The surface that this antibody Fv covered on its target, a YCII-related domain-containing protein, was mostly helical. It mixed leucines, alanines and other nonpolar residues with a glutamate, and was bordered by a strand and loop bearing arginines. All structures and binding effects described here came from computation, and none was measured in a laboratory.

Target: MFVISLTYKKPLADVELHLAAHIAYLDAYYAKGVFIASGRKVPRTGGVIFAKAESRAVLEAILQQDPFYIEDVVEFDVVEFVPTKAAPGLEQLIEVL

Starting binder: VH: QVQLKESGPGLVAPSQSLSITCTVSGFSLTSHPVNWVRQPPGKGLEWLGMIDGLGYTAYNSALKSRLSISKDNSKSQVFLKMNSLHTDDTARYYCARSHSFILDYWGQGTTLTVSS VL: DIQMTQSPASLSASVGETVTITCRASGNIYNDLAWYQQKQGKSPQLLVYYADNLADGVPSRFSGSGSGTQYSLKINSLQPEDFGSYYCQHIDDYEYTFGGGTKLEIK

Residues are numbered sequentially along each chain. Binder residues are labelled heavy or light, and those they contact belong to the target. Each step mutated the template, meaning the best design up to that point.

The first step combined heavy L54→F and Y56→M with light Y50→S and Y94→S. The old residues touched, in order, target L17, A20, L12 and the L19/A20/I23 patch. With these mutations, the modelled binder held the target less firmly. Heavy F54 added H18 and heavy M56 kept A20, but light S50 lost contact and light S94 only grazed I23. Light D93 also let go of L19 and R40. The serines were probably too small to replace the tyrosine rings.

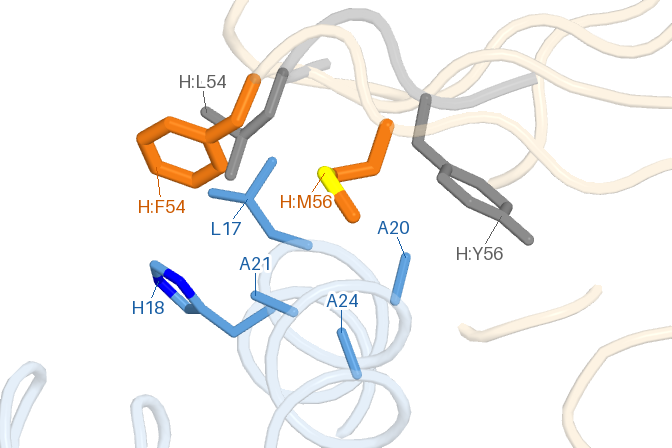
Heavy Y56→M and L54→F beside target L17, H18, A20, A21 and A24, with old side chains gray, new ones orange and target residues blue. Here and below, any dashes link polar atoms that lie close in one sampled model; the text goes by what most predictions agree on, which may be fewer bonds.

Next came heavy G53→W and F101→N with light D93→M and Y94→L. Heavy G53 had brushed L17, while heavy F101 lay against L12, V15, E16, L19 and R44. Light D93 paired with R40 and R44, and light Y94 covered L19, A20 and I23. According to the prediction, the changes made the binder far worse at holding the target. No reliable pose emerged. Replacing the broadly engaged phenylalanine with a small polar residue was one plausible cause.

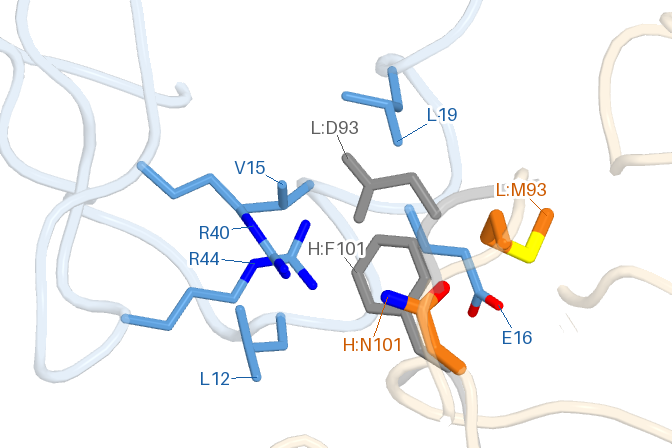
Heavy F101→N and light D93→M, overlaid on the template's pose, with target L12, V15, E16, L19, R40 and R44.

The following step made heavy P33→H, Y56→L and S98→D, plus light Y94→F. Heavy P33 had rested on E16, heavy S98 hydrogen-bonded to it, and both tyrosines touched A20. For this variant, the predicted strength of binding shrank sharply. Its placement was uncertain, but an aspartate at heavy 98 may have repelled the like-charged E16.

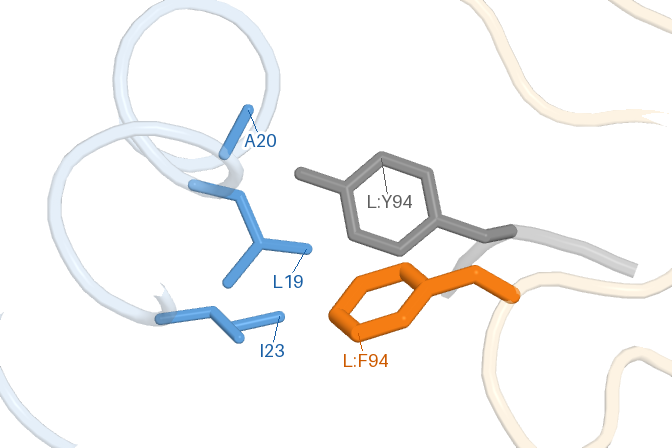
Light Y94→F, overlaid on the template's pose, with target L19, A20 and I23.

Heavy P33→E and light Y30→P replaced residues that touched E16 and V42, respectively. The variant was expected to bind much less tightly than the template. The model could not place it with confidence. Another acid near E16 was suspect, as was proline, which restricts a loop's backbone and lacks tyrosine's reach.

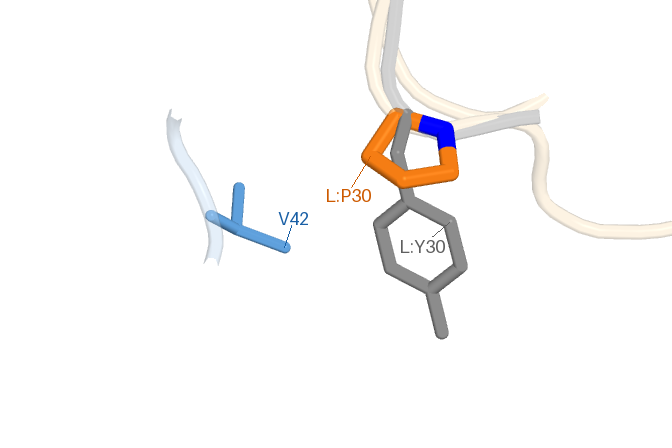
Light Y30→P, overlaid on the template's pose, with target V42.

Heavy T30→S, G53→L and L54→W changed residues around L17, while heavy F101→N changed the ring lying between L12 and L19. With this set, the binder was predicted to hold the target far less firmly. No dependable complex resulted. Losing the ring may have mattered, though extra bulk near L17 could also have interfered.

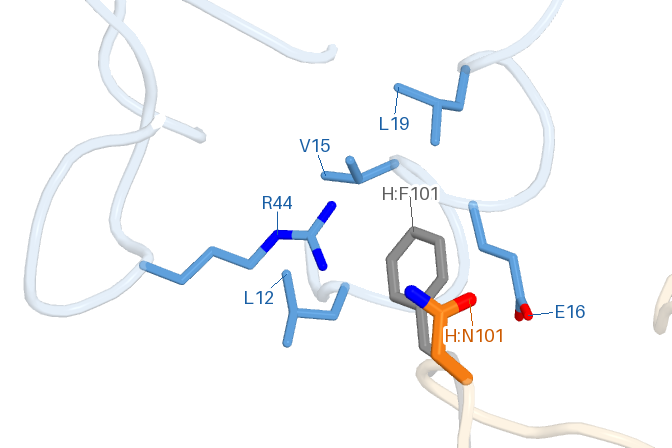
Heavy F101→N, overlaid on the template's pose, with target L12, V15, E16, L19 and R44.

Heavy L54→G removed a side chain that touched L17, and light D92→A changed one with no stable contact. According to the prediction, the pair made the binder better at holding the target, and it became the template. Neither new residue kept in touch with the target, so contacts did not explain the gain. Glycine may have let CDR-H2 adopt a more comfortable shape.

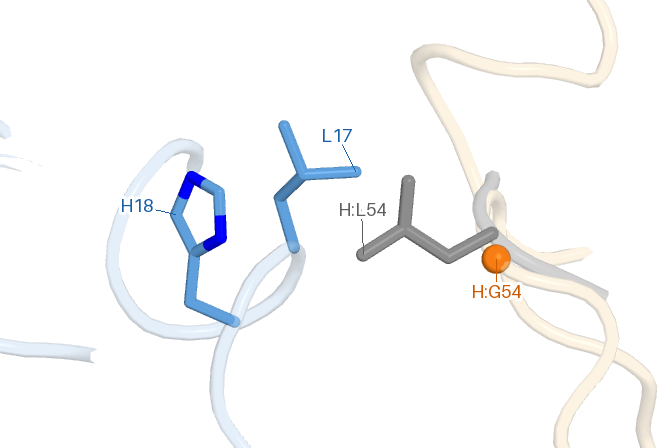
Heavy L54→G beside target L17 and H18.

The next step paired heavy S100→Y with light Y94→V. The serine had touched L12 and hydrogen-bonded to E16 and the A13 backbone; the tyrosine met L19, I23 and the A20 backbone. For this variant, computed binding strength dropped steeply. The pose was unreliable. A ring may not have fitted where serine sat so close to the helix, and valine may have fallen short of I23.

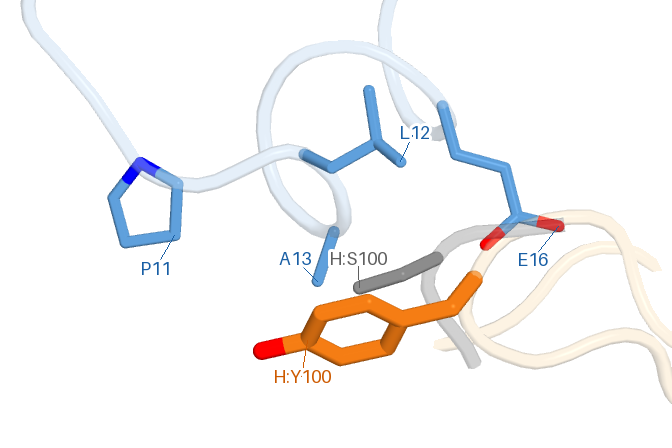
Heavy S100→Y beside target P11, L12, A13 and E16.

Heavy T30→V, S31→R and Y56→V were tried with light Y94→F. The first two sites had skimmed L17, heavy Y56 touched A20, and light Y94 hydrogen-bonded to the A20 backbone. The variant was expected to bind less tightly than the template. Heavy R31 formed a salt bridge with D14, heavy V30 and V56 kept their neighbours, and light F94 covered L19, A20 and I23 without the hydrogen bond. The new charge pair apparently could not offset the other changes, perhaps including the smaller side chain at heavy 56.

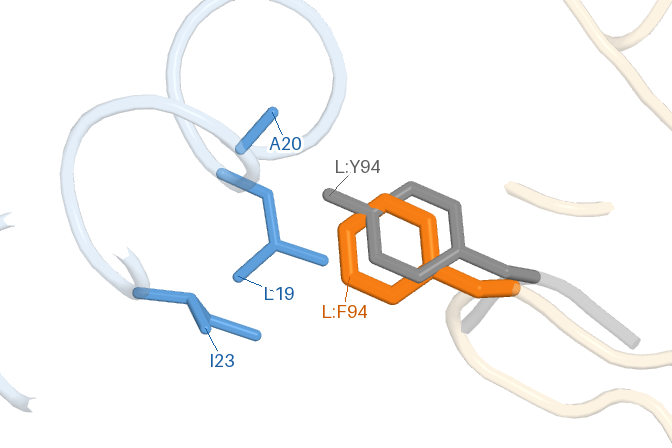
Light Y94→F beside target L19, A20 and I23.

Then came heavy H32→Y and A58→M with light I91→S and D93→S. Of the old residues, only light D93 had steady contacts, touching L19 and pairing with R44. With these mutations, the modelled binder held the target more firmly, and all were carried forward. Heavy M58 reached L19, A20 and I23, heavy Y32 brushed L17, and light S91 came near R40 and R44. Heavy P33 and D52 gained contact with L17, and heavy D52 with A20. Light S93 made no lasting contact, and light Y94 lost its hydrogen bond. Flexible, nonpolar methionine suited the patch it covered and may have helped, although no variant isolated it.

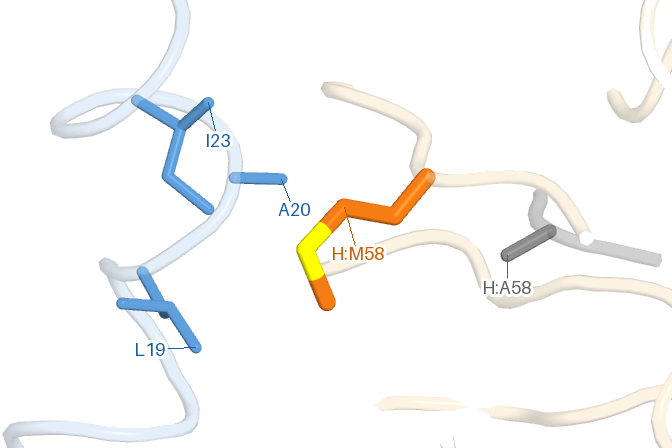
Heavy A58→M beside target L19, A20 and I23.

Light Y50→H and S91→F altered a contact with L12 and a faint one with R40 and R44. According to the prediction, they made the binder worse at holding the target. Light F91 reached L19, but light H50 left L12, and a backbone hydrogen bond between heavy G53 and L17 disappeared. Like serine earlier, histidine seemed a poorer partner than tyrosine for the nonpolar L12.

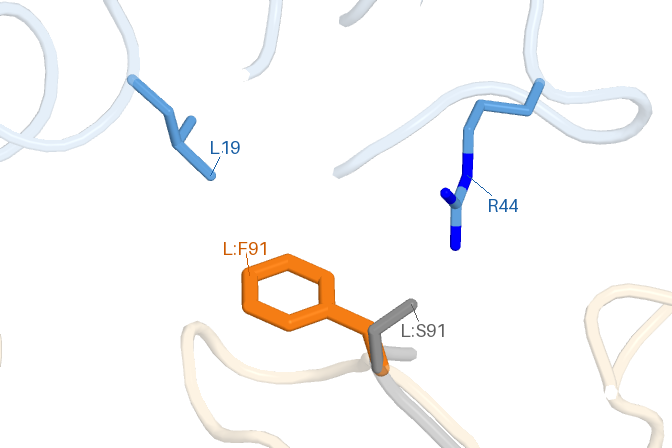
Light S91→F beside target L19 and R44.

Heavy I102→T and light A92→L changed residues at the fringes of E16 and R40, respectively. For this variant, the predicted strength of binding persisted at about the same level, and the template was kept. Both new side chains remained marginal to the interface, which probably explained the tolerance.

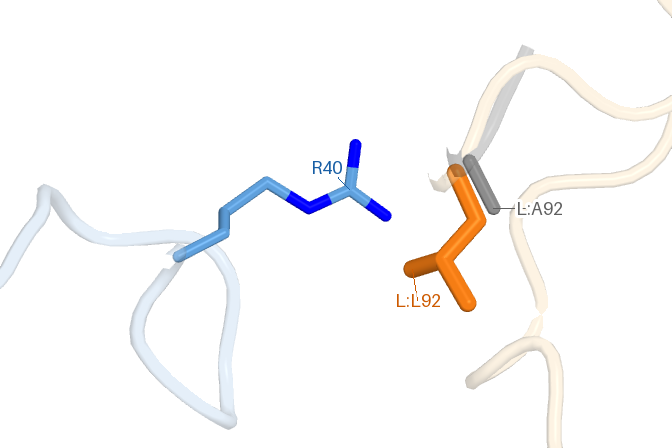
Light A92→L beside target R40.

Heavy P33→V replaced a residue lying against E16 and L17, and light E95→P replaced one without steady contact. The variant was expected to bind more tightly than the template, and took its place. Valine kept the same partners and light P95 stayed clear of the target. Heavy D52 and G53 even lost hydrogen bonds to the target backbone, and heavy D52 loosened from A20. Contacts thus gave no clear explanation; proline may have steadied CDR-L3, or valine may have fitted more snugly.

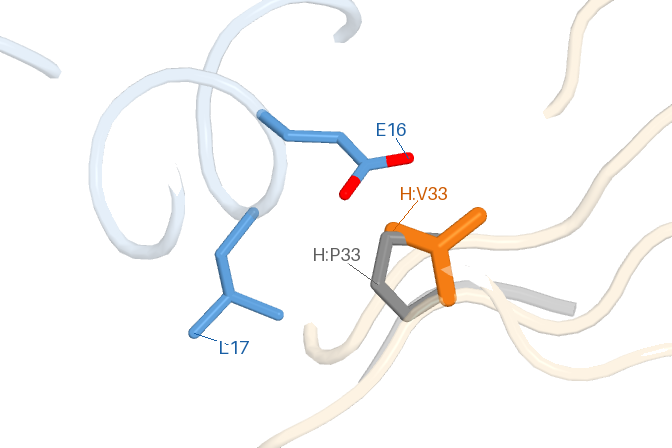
Heavy P33→V beside target E16 and L17.

Heavy Y56→E and light Y30→E exchanged rings for acids. The heavy tyrosine by then covered A20, A21 and A24, and the light one touched V42. With both mutations, the binder was predicted to hold the target far less firmly. Heavy E56 merely grazed L17, and light E30 approached R40 without a salt bridge. Carboxylates prefer water, so they probably made poor covers for alanine and valine.

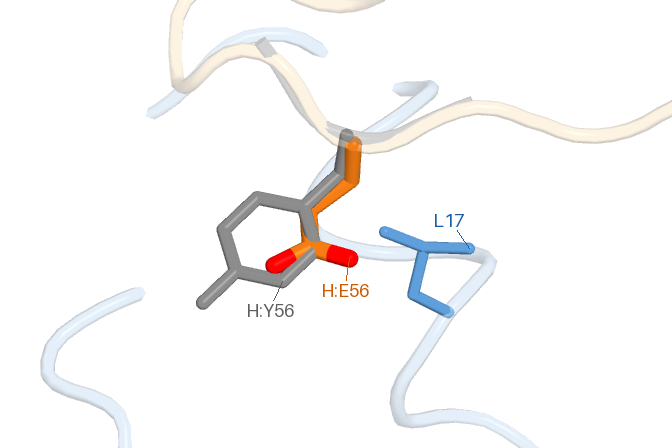
Heavy Y56→E beside target L17, with the old binder overlaid on the new pose.

The following step made heavy D52→I and light Y30→I. The aspartate had loosely bordered L17, A20 and A21, while the tyrosine met V42. According to the prediction, the pair left the binder worse at holding the target. Yet heavy I52 settled against L17 and A20, and light I30 touched both R40 and V42. The contacts did not account for the decline, a reminder that more packing need not mean a better design.

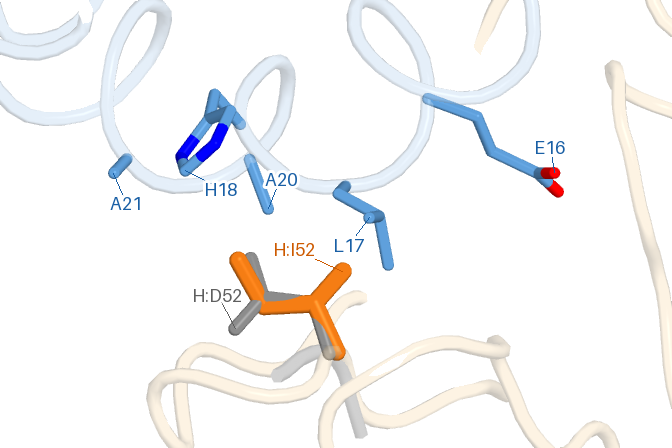
Heavy D52→I beside target E16, L17, H18, A20 and A21.

Heavy D52→E, S98→H, H99→N and F101→W came next. Heavy D52 bordered the helix around A20, heavy S98 bonded to E16, heavy H99 touched A13, and heavy F101 lay among L12, V15, E16, L19 and R44. For this variant, computed binding strength shrank greatly. Heavy E52 gained hydrogen bonds to the target backbone, light S91 bonded to R44, and heavy H98 still held E16. However, heavy W101 missed V15, heavy N99 loosened from A13, heavy S100 lost L12 and A13, and heavy M58 lost I23. The larger side chains may have pushed CDR-H3 out of its close fit.

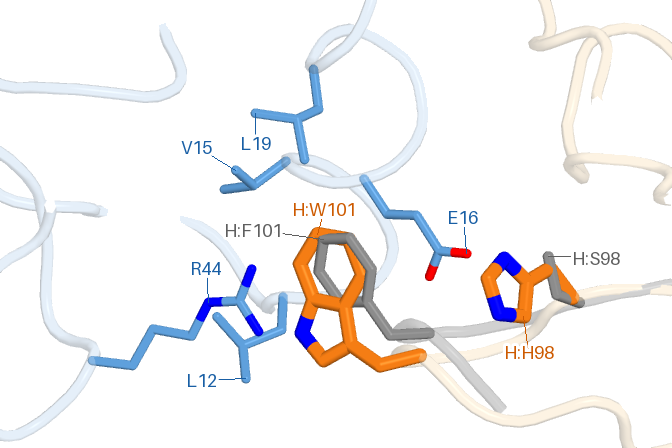
Heavy F101→W and S98→H beside target L12, V15, E16, L19 and R44.

Heavy F101→G removed the ring between L12 and L19, and light A92→G changed a residue whose backbone hydrogen-bonded to R40. The variant was expected to bind far less tightly than the template. No trustworthy pose was found. Glycine could in principle keep backbone bonds at both sites, so lost nonpolar packing or looser loops seemed likelier causes.

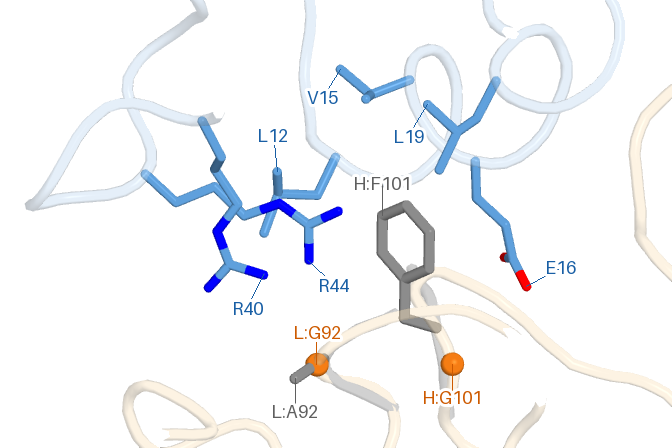
Heavy F101→G and light A92→G, overlaid on the template's pose, with target L12, V15, E16, L19, R40 and R44.

Heavy G53→A, S98→T and F101→Y were combined with light Y30→F. The old residues had, in order, brushed L17, bonded to E16, filled the space between L12 and L19, and touched V42. With these conservative mutations, the modelled binder held the target much less firmly. Its position could not be resolved. An added hydroxyl at heavy 101 or methyl at heavy 53 or 98 may have been too much for a tight space.

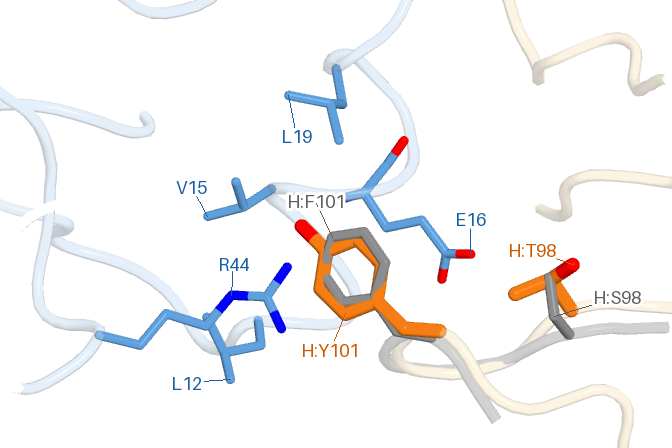
Heavy F101→Y and S98→T beside target L12, V15, E16, L19 and R44.

The best design overall was therefore the template completed by heavy P33→V and light E95→P. It also carried heavy H32→Y, L54→G and A58→M and light I91→S, D92→A and D93→S. It was predicted to bind far better than the starting antibody, with a confidently modelled interface.

Final binder: VH: QVQLKESGPGLVAPSQSLSITCTVSGFSLTSYVVNWVRQPPGKGLEWLGMIDGGGYTMYNSALKSRLSISKDNSKSQVFLKMNSLHTDDTARYYCARSHSFILDYWGQGTTLTVSS VL: DIQMTQSPASLSASVGETVTITCRASGNIYNDLAWYQQKQGKSPQLLVYYADNLADGVPSRFSGSGSGTQYSLKINSLQPEDFGSYYCQHSASYPYTFGGGTKLEIK

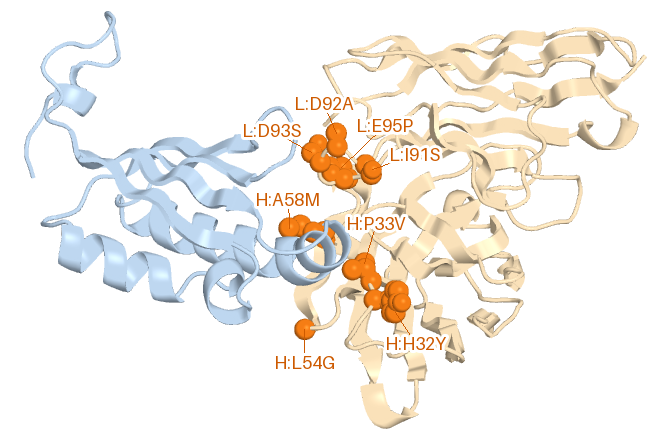
The final complex, with the target pale blue, the binder pale orange and side chains that differ from the start as orange spheres.

Since mutations always came in groups, the preferences at single positions remained inferences. The predictions favored a CDR-H3 fitted closely to the target helix: phenylalanine at heavy 101 among L12, V15, E16, L19 and R44, small serines at heavy 98 and 100 hydrogen-bonding around E16, and heavy H99 against A13. Around that core they favored nonpolar cover, with compact heavy V33 against E16 and L17, aromatic heavy Y56 over A20, A21 and A24, heavy M58 over A20 and I23, and light Y94 over L19 and I23. At the edge, light Y30 covered V42, light D32 supplied the acid for R40 and R44, and the light A92 backbone bonded to R40. The leucine at heavy 54 and the acid at light 93 appeared dispensable.

The predictions argued against acids near target E16 or over the alanine patch, added bulk at heavy 53, 98 or 100, and giving up the contacting tyrosines. Every variant that replaced heavy F101, whether with something smaller or larger, was predicted to bind far worse.